Student: Which surface of this Planctomycetota MoaD/ThiS family protein does our nanobody cover?

Target: MKMQDHVKTVLKNDSQPDLGCGTLVVNLFAGLAEVAGTRQIQLDWKSGTAEVLRIQLGQICPSIVKLLSLSAIAIEHEVVDDTMLVCEGAEVNVFPPVSGG

Starting nanobody: QVQLQESGGGLVQAGDSLRLSCTTSGSIGGINASGWFRQAPGEEREFGASIVGDGIIYYADSVKGRFTISRDNAKNTVYLQMNSLKAEDTAVYYCAALVDIDEDGGVQRLYWGQGTQVTVSS

Predicted complex (target, then binder):
């Protein structure tokens, strides 16, 4: 349980009961980054589906909601559907649809 | 190091107004978005309002027309003016901010305040 004592003296938000123990790194590409005003958002995350992540990103950054609803979420090197579980510590890449639309 | 502090909550009657404030301190980079979320007992935290970038404002449908978000960039403070309060607005209100955490502004982190209680009696 307290495995963090030695490792995370470094930097950690320890414990918390509950859900957000780790950090999720979300990279936003192309028009998503432009509309969001950043290429990466870090947030506390324990686990949840890609659907939950999509909802939370829209709540955190409402400007991207419309484009995000059309965007693909990839974890590691693999595009996932919204039912896929996203675990803490993952690196997530979000790609908007091809332009030209 | 980045800290968000809310103030202004309290007990009011339905129909009253209340103004919340949230000041961000300790940030090294800019604050690129600020917002208010709320959490009623037993419920999930839900979006209320945000102000992003150069001042683009978003509201949840449940508060649109009654709440107004504004900010004072010189003071790193965001405000939520809440008018025509209803019992269902009773909740802990959390401020949130997306803050640059690198020198070029390309990486942001979401930070939360500790919350301020708003109670609307009927």
């Amino acid at each position: 349980m307290k495995m963090q004592d030695h490792v995370k003296t470094v930097l950690k938000n320890d414990s918390q009961p509950d859900l957000g123990c780790g950090t999720l790194v979300v990279n936003l590409f192309a028009g998503l980054a432009e509309v969001a005003g950043t290429r990466q958002i870090q947030l506390d995350w324990k686990s949840g589906t890609a659907e939950v992540l999509r909802i939370q990103l829209g709540q955190i950054c409402p400007s991207i909601v419309k484009l995000l609803s059309l965007s693909a979420i990839a974890i590691e090197h693999e595009v996932v559907d919204d039912t896929m579980l996203v675990c803490e510590g993952a690196e997530v890449n979000v790609f908007p649809p091809v332009s030209g639309g | 190091q980045v800290q968000l502090q809310e103030s202004g909550g309290g007990l009011v009657q339905a129909g009253d107004s209340l103004r919340l404030s949230c000041t961000t301190s300790g940030s090294i980079g800019g604050i690129n978005a600020s917002g208010w979320f709320r959490q009623a007992p037993g419920e999930e935290r839900e979006f209320g309002a945000s102000i992003v970038g150069d001042g683009i404002i978003y509201y949840a449908d449940s508060v649109k027309g009654r709440f107004t978000i504004s900010r004072d960039n010189a003071k790193n403070t965001v405000y939520l003016q809440m008018n025509s309060l209803k019992a269902e607005d009773t909740a802990v209100y959390y401020c949130a901010a997306l803050v640059d955490i690198d020198e070029d502004g390309g990486v942001q982190r979401l930070y939360w305040g500790q919350g301020t209680q708003v109670t609307v009696s009927s």

Tutor: A loop, the strand following it and a nearby helix. Numbering each chain sequentially, the binder's CDR3 pairs backbones with target Arg39, Gln40 and Gln42, while its framework and CDR2 meet target Gln59 and Pro62. All structures and binding effects here come from computation, not measurement.

Student: Do the binder mutations serine 50 to glycine and leucine 98 to glutamate make it stronger or weaker?

Tutor: Much weaker, by prediction, with no reliable placement. Ser50 grazes target Pro62, and Leu98 grazes target Ile41 and Ile60, greasy neighbors that may dislike a charge.

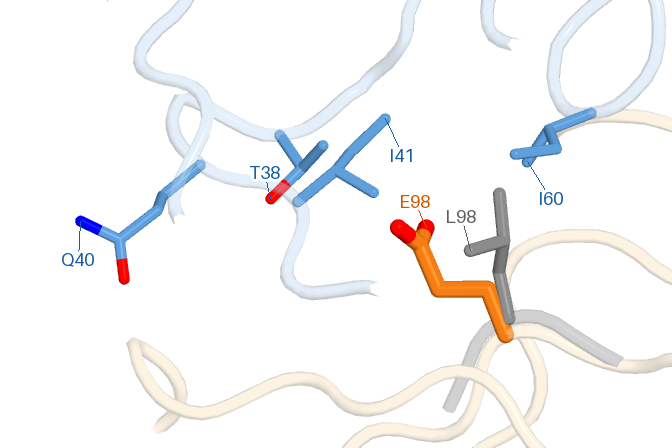
Leucine 98 to glutamate, overlaid on the earlier pose near target Ile41 and Ile60, with the old side chain gray, the new orange and the target blue. Here and below, any dashes link polar atoms that lie close in one sampled model; the text follows the consensus of the predictions, so the two can differ.

Student: Would serine 50 to glycine with glutamine 108 to isoleucine be worth keeping?

Tutor: No, predicted binding falls sharply, and the pose is again uncertain. Gln108 hydrogen-bonds backbone to backbone with target Gln40 and Gln42. A branched replacement might crowd that pairing, but the glycine could equally be responsible.

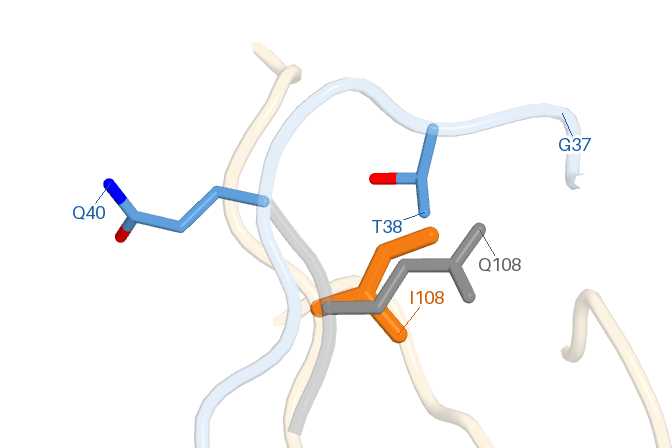
Glutamine 108 to isoleucine, overlaid on the earlier pose near target Thr38 and Gln40.

Student: If I skip tyrosine 58 to phenylalanine, aspartate 102 to glutamate and glycine 105 to asparagine, am I missing a better design?

Tutor: No, expected binding declines. Either ring rests on target Pro62, Glu102 only brushes target Arg39, and Asn105 loses the glycine's light touch on the target loop. These small differences explain little.

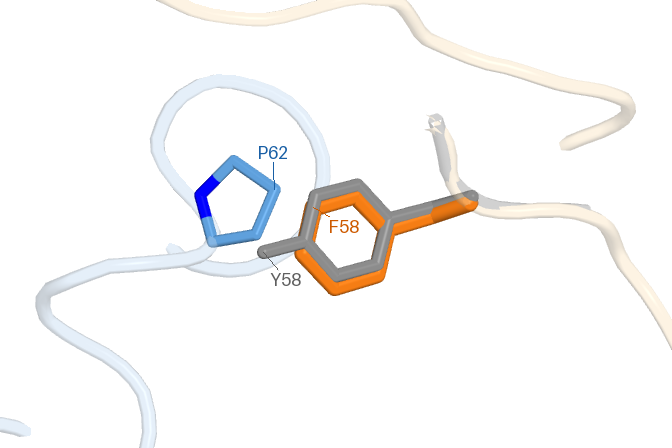
Tyrosine 58 to phenylalanine beside target Pro62, with the old binder overlaid on the new pose.

Student: Do valine 107 to arginine and glutamine 108 to alanine destabilize the association?

Tutor: No, it is predicted to be far more stable, making this the running best. Arg107 keeps target Gln40 but releases Gln42, and Ala108 preserves the backbone pairing. Binder Leu98 now presses against target Ile41, and binder Gly105 hydrogen-bonds to target Thr38. Perhaps the strands settle closer, though neither mutation can take sole credit.

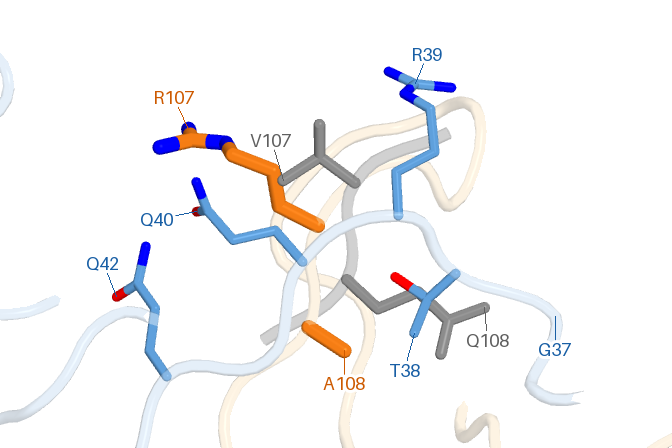
Valine 107 to arginine and glutamine 108 to alanine near target Thr38, Gln40 and Gln42.

Student: Would arginine 109 to asparagine and leucine 110 to methionine loosen its grip?

Tutor: Yes, greatly in the prediction, leaving no dependable pose. Asparagine cannot reproduce Arg109's salt bridge to target Asp44, and flexible methionine may fit target Leu43 and Ile60 less well than leucine.

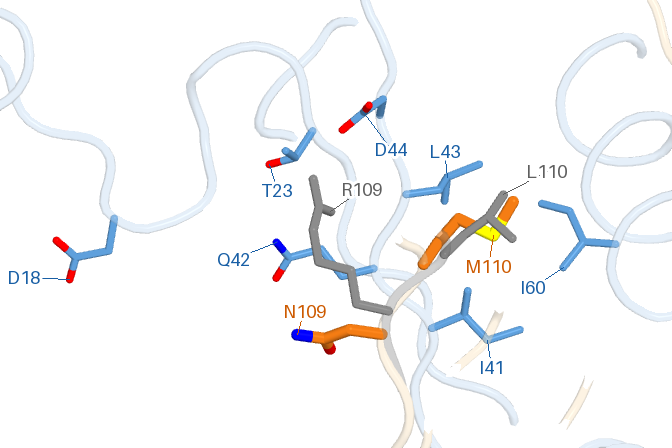
Arginine 109 to asparagine and leucine 110 to methionine near target Leu43, Asp44 and Ile60.

Student: Is binding enhanced by serine 50 to glutamine with tyrosine 58 to phenylalanine?

Tutor: No, computed binding is diminished. Gln50 gains packing against target Pro62 and a hydrogen bond to Ile60's backbone, but Phe58 loses the tyrosine's contact with target Ser63. Both Phe58 designs decline, so the hydroxyl may matter.

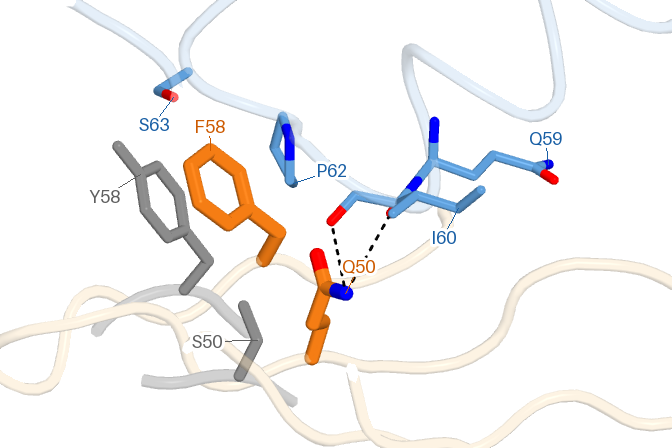
Serine 50 to glutamine and tyrosine 58 to phenylalanine near target Ile60, Pro62 and Ser63.

Student: Stronger or weaker with isoleucine 28 to phenylalanine, leucine 98 to serine and leucine 110 to alanine?

Tutor: Far weaker, as modelled, with no trustworthy pose. Ile28 has no lasting contact, but the leucines cover target Ile41, Leu43 and Ile60. Shrinking both probably leaves that hydrophobic patch unfilled.

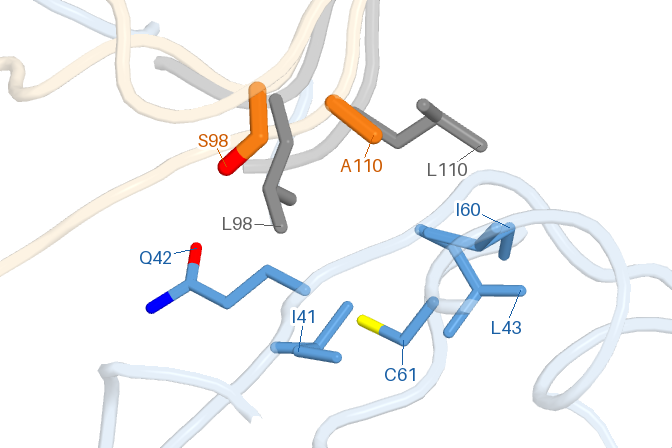
Leucine 98 to serine and leucine 110 to alanine, overlaid on the earlier pose near target Ile41, Leu43 and Ile60.

Student: Are asparagine 32 to arginine and glycine 106 to valine worth adopting?

Tutor: No, predicted binding declines. Both keep their hydrogen bonds, while Arg32 adds packing against target Thr38 and Val106 against target Arg39. The contacts don't explain the decline.

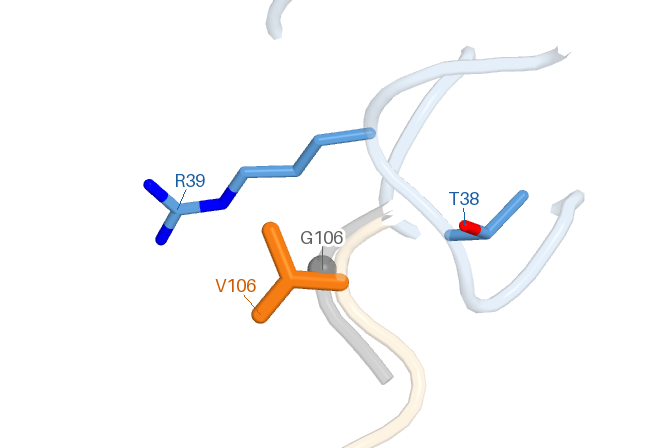
Glycine 106 to valine beside target Thr38 and Arg39.

Student: Would dropping serine 50 to alanine with tyrosine 111 to tryptophan cost us a better binder?

Tutor: No, it is expected to bind far worse. Ala50 still grazes target Pro62, and neither residue at 111 holds the target. The pose shifts, bringing binder Ile101 against target Gln42, but the cause is unclear.

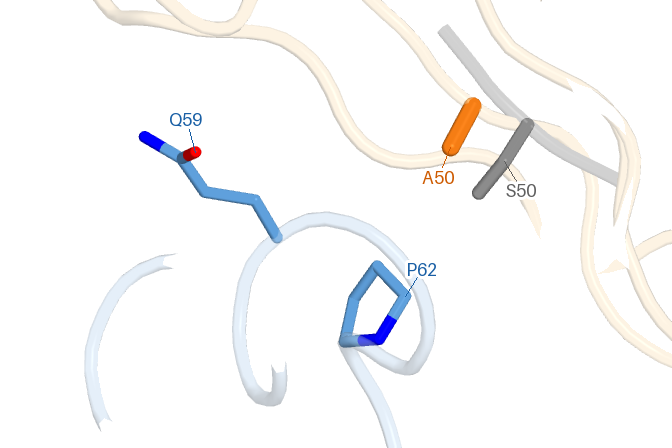
Serine 50 to alanine near target Gln59 and Pro62.

Student: Is the complex less stable with glycine 106 to aspartate and leucine 110 to valine?

Tutor: No, computed stability rises, and this becomes the running best. Both keep their backbone bonds, and Val110 still reaches target Leu43 and Ile60. Binder Leu98 trades target Ile60 for Cys61. Valine favors strands, and aspartate may complement target Arg39, although no salt bridge appears.

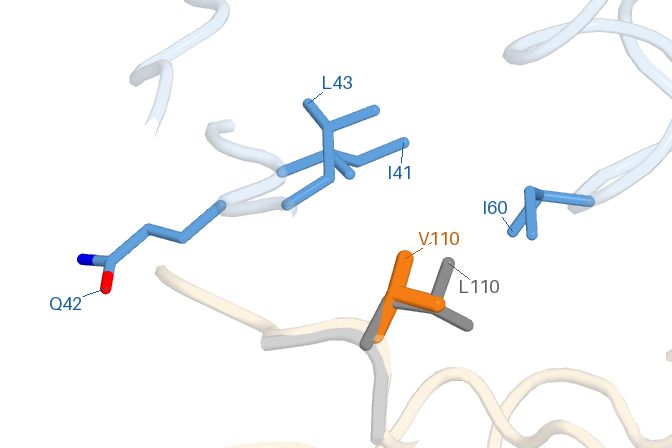
Leucine 110 to valine near target Gln42, Leu43 and Ile60.

Student: Does the grip loosen with glycine 29 to leucine, asparagine 32 to lysine and alanine 33 to valine?

Tutor: No, the predicted grip tightens, giving a new running best. Asn32 only skims the target loop by now, whereas Lys32 hydrogen-bonds to its Gly37 backbone and lies against Gly37 and Thr38. Val33 brushes target Ile60 and Pro62, while Leu29 makes no lasting contact. At target Pro62, binder Phe47 replaces Val52, and binder Leu98 and Gly105 lose their Cys61 and Thr38 contacts. Lysine may help, though the weaker Arg32 design has similar contacts.

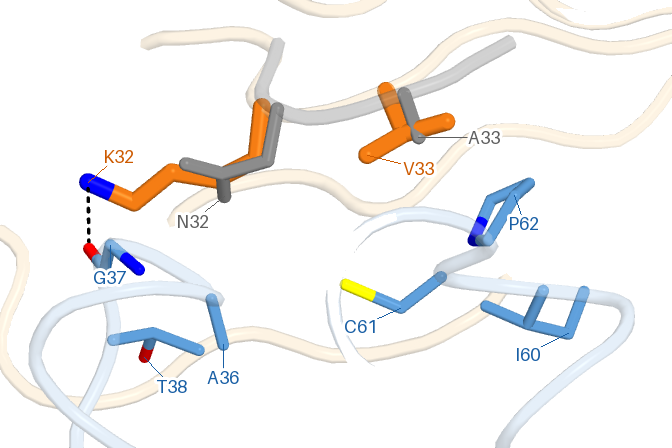
Asparagine 32 to lysine and alanine 33 to valine near target Gly37, Thr38, Ile60 and Pro62.

Student: Do arginine 107 to glycine and alanine 108 to glycine enhance binding?

Tutor: No, modelled binding is diminished. Backbone pairing survives, but Gly107 hardly reaches target Gln40, and binder Phe37 and Trp112 leave target Ile60. Consecutive glycines may make the strand too flexible.

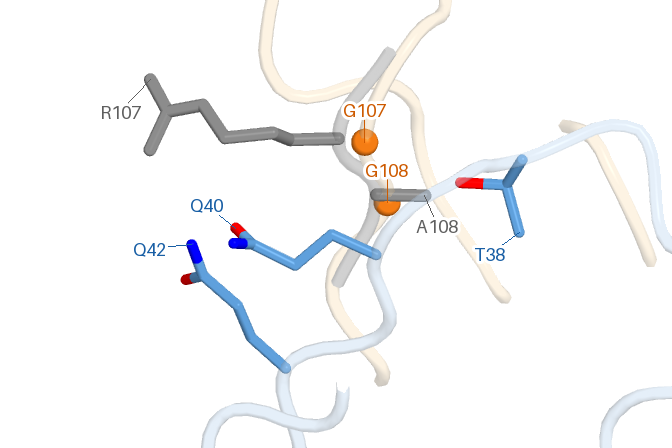
Arginine 107 to glycine and alanine 108 to glycine near target Gln40 and Gln42.

Student: Which way does binding go with valine 33 to lysine and valine 110 to tyrosine?

Tutor: Far weaker, in the prediction, without a convincing pose. Both valines sit by target Ile60, where a charge or a bulky ring is probably hard to accommodate.

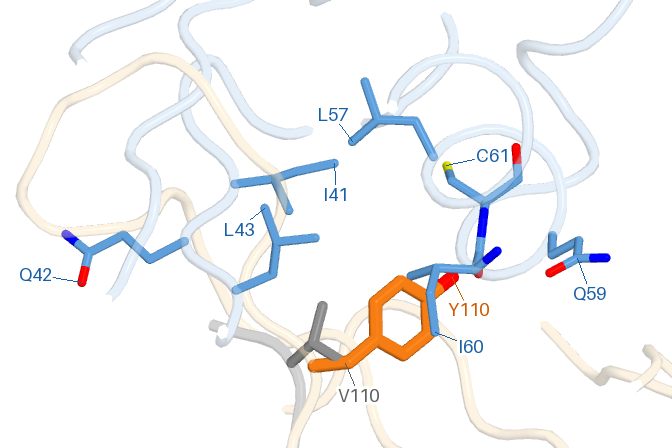
Valine 110 to tyrosine, overlaid on the earlier pose near target Leu43 and Ile60.

Student: Would you keep serine 50 to proline with arginine 107 to histidine?

Tutor: No, expected binding declines. Pro50 meets target Pro62 more fully, and His107 retains target Gln40, so contacts offer no explanation. Proline might strain the binder's own strand.

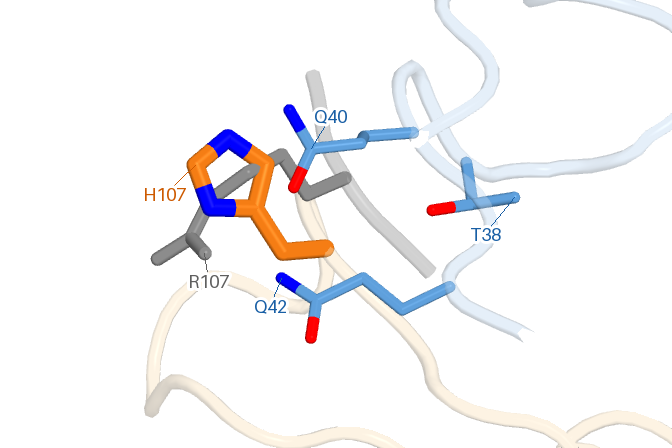
Arginine 107 to histidine near target Thr38, Gln40 and Gln42.

Student: If I omit tyrosine 58 to threonine with leucine 98 to phenylalanine, do I miss an improvement?

Tutor: No, predicted binding drops steeply. Phe98 reaches beyond target Ile41 to Ile60 and Cys61, and CDR3 gains hydrogen bonds to target Thr38. But Thr58 loses target Ser63 and nearly leaves Pro62, while binder Phe47 and Trp112 also lose helix contacts. That looser hold on the helix may outweigh the gains.

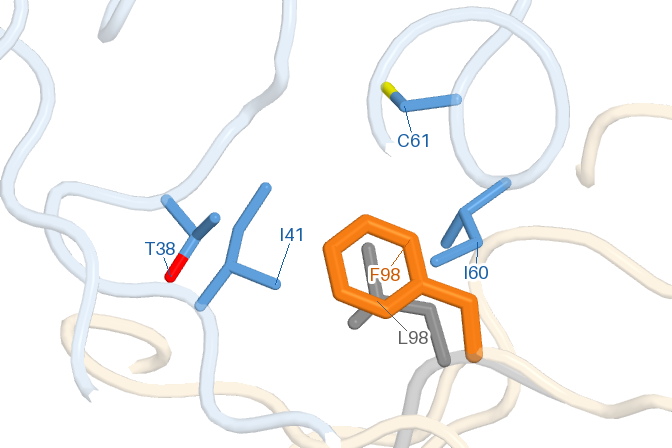
Leucine 98 to phenylalanine near target Ile41, Ile60 and Cys61.

Student: Do valine 33 to arginine and arginine 109 to threonine destabilize the complex?

Tutor: Yes, severely, as computed. Arg33 reaches target Cys61 and Ala36's backbone, and Thr109 hydrogen-bonds to target Gln42, but the Asp44 salt bridge disappears. Binder Phe37, Val110 and Trp112 also lose hydrophobic contacts, suggesting a poorer fit.

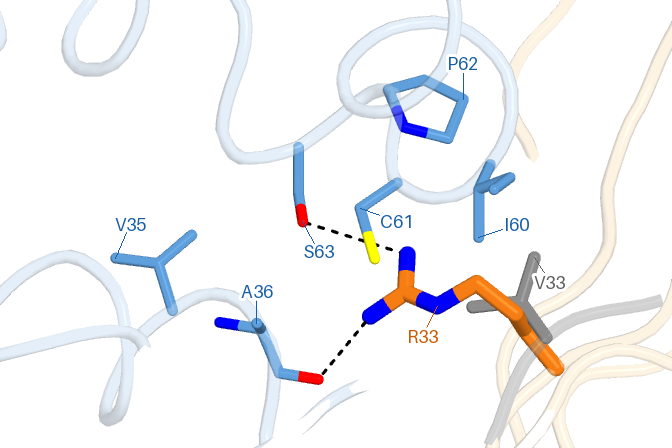
Valine 33 to arginine near target Ala36, Ile60 and Cys61.

Student: Which design is best overall?

Tutor: The one carrying Leu29, Lys32, Val33, Asp106, Arg107, Ala108 and Val110. It is predicted to bind far better than the starting nanobody, with a confidently modelled interface.

Final nanobody: QVQLQESGGGLVQAGDSLRLSCTTSGSILGIKVSGWFRQAPGEEREFGASIVGDGIIYYADSVKGRFTISRDNAKNTVYLQMNSLKAEDTAVYYCAALVDIDEDGDRARVYWGQGTQVTVSS

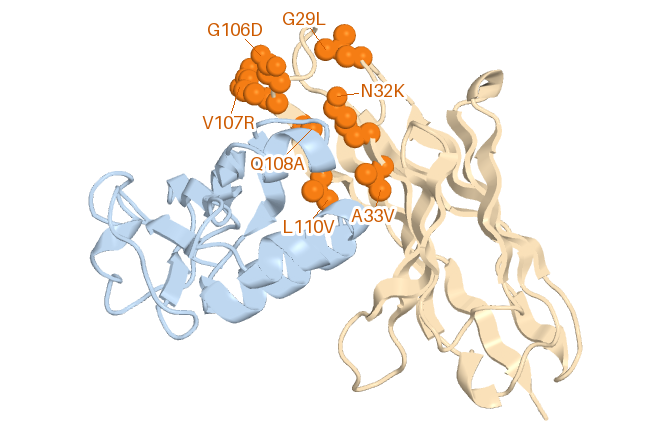
The final complex, with the target pale blue, the binder pale orange and side chains differing from the start as orange spheres.

Student: What does this target want from a binder?

Tutor: The predictions favor backbone pairing from binder Asp106, Ala108 and Val110 to target Arg39, Gln40 and Gln42, with long Arg107 lying against Gln40 and positive Arg109 bridging to Asp44. Medium aliphatic side chains at binder 98 and 110 suit target Ile41, Leu43 and Ile60. The binder's aromatic Phe37, Phe47, Tyr58 and Trp112 cover the helix, and its Lys32 holds the loop.

They disfavor replacing binder Ser50, Tyr58, Leu98 or Arg109, positive charge at 33, paired glycines at 107 and 108, and very small or bulky residues at 110. Since every design combines mutations, these preferences remain inferences, and added contacts alone are no promise of better predicted binding.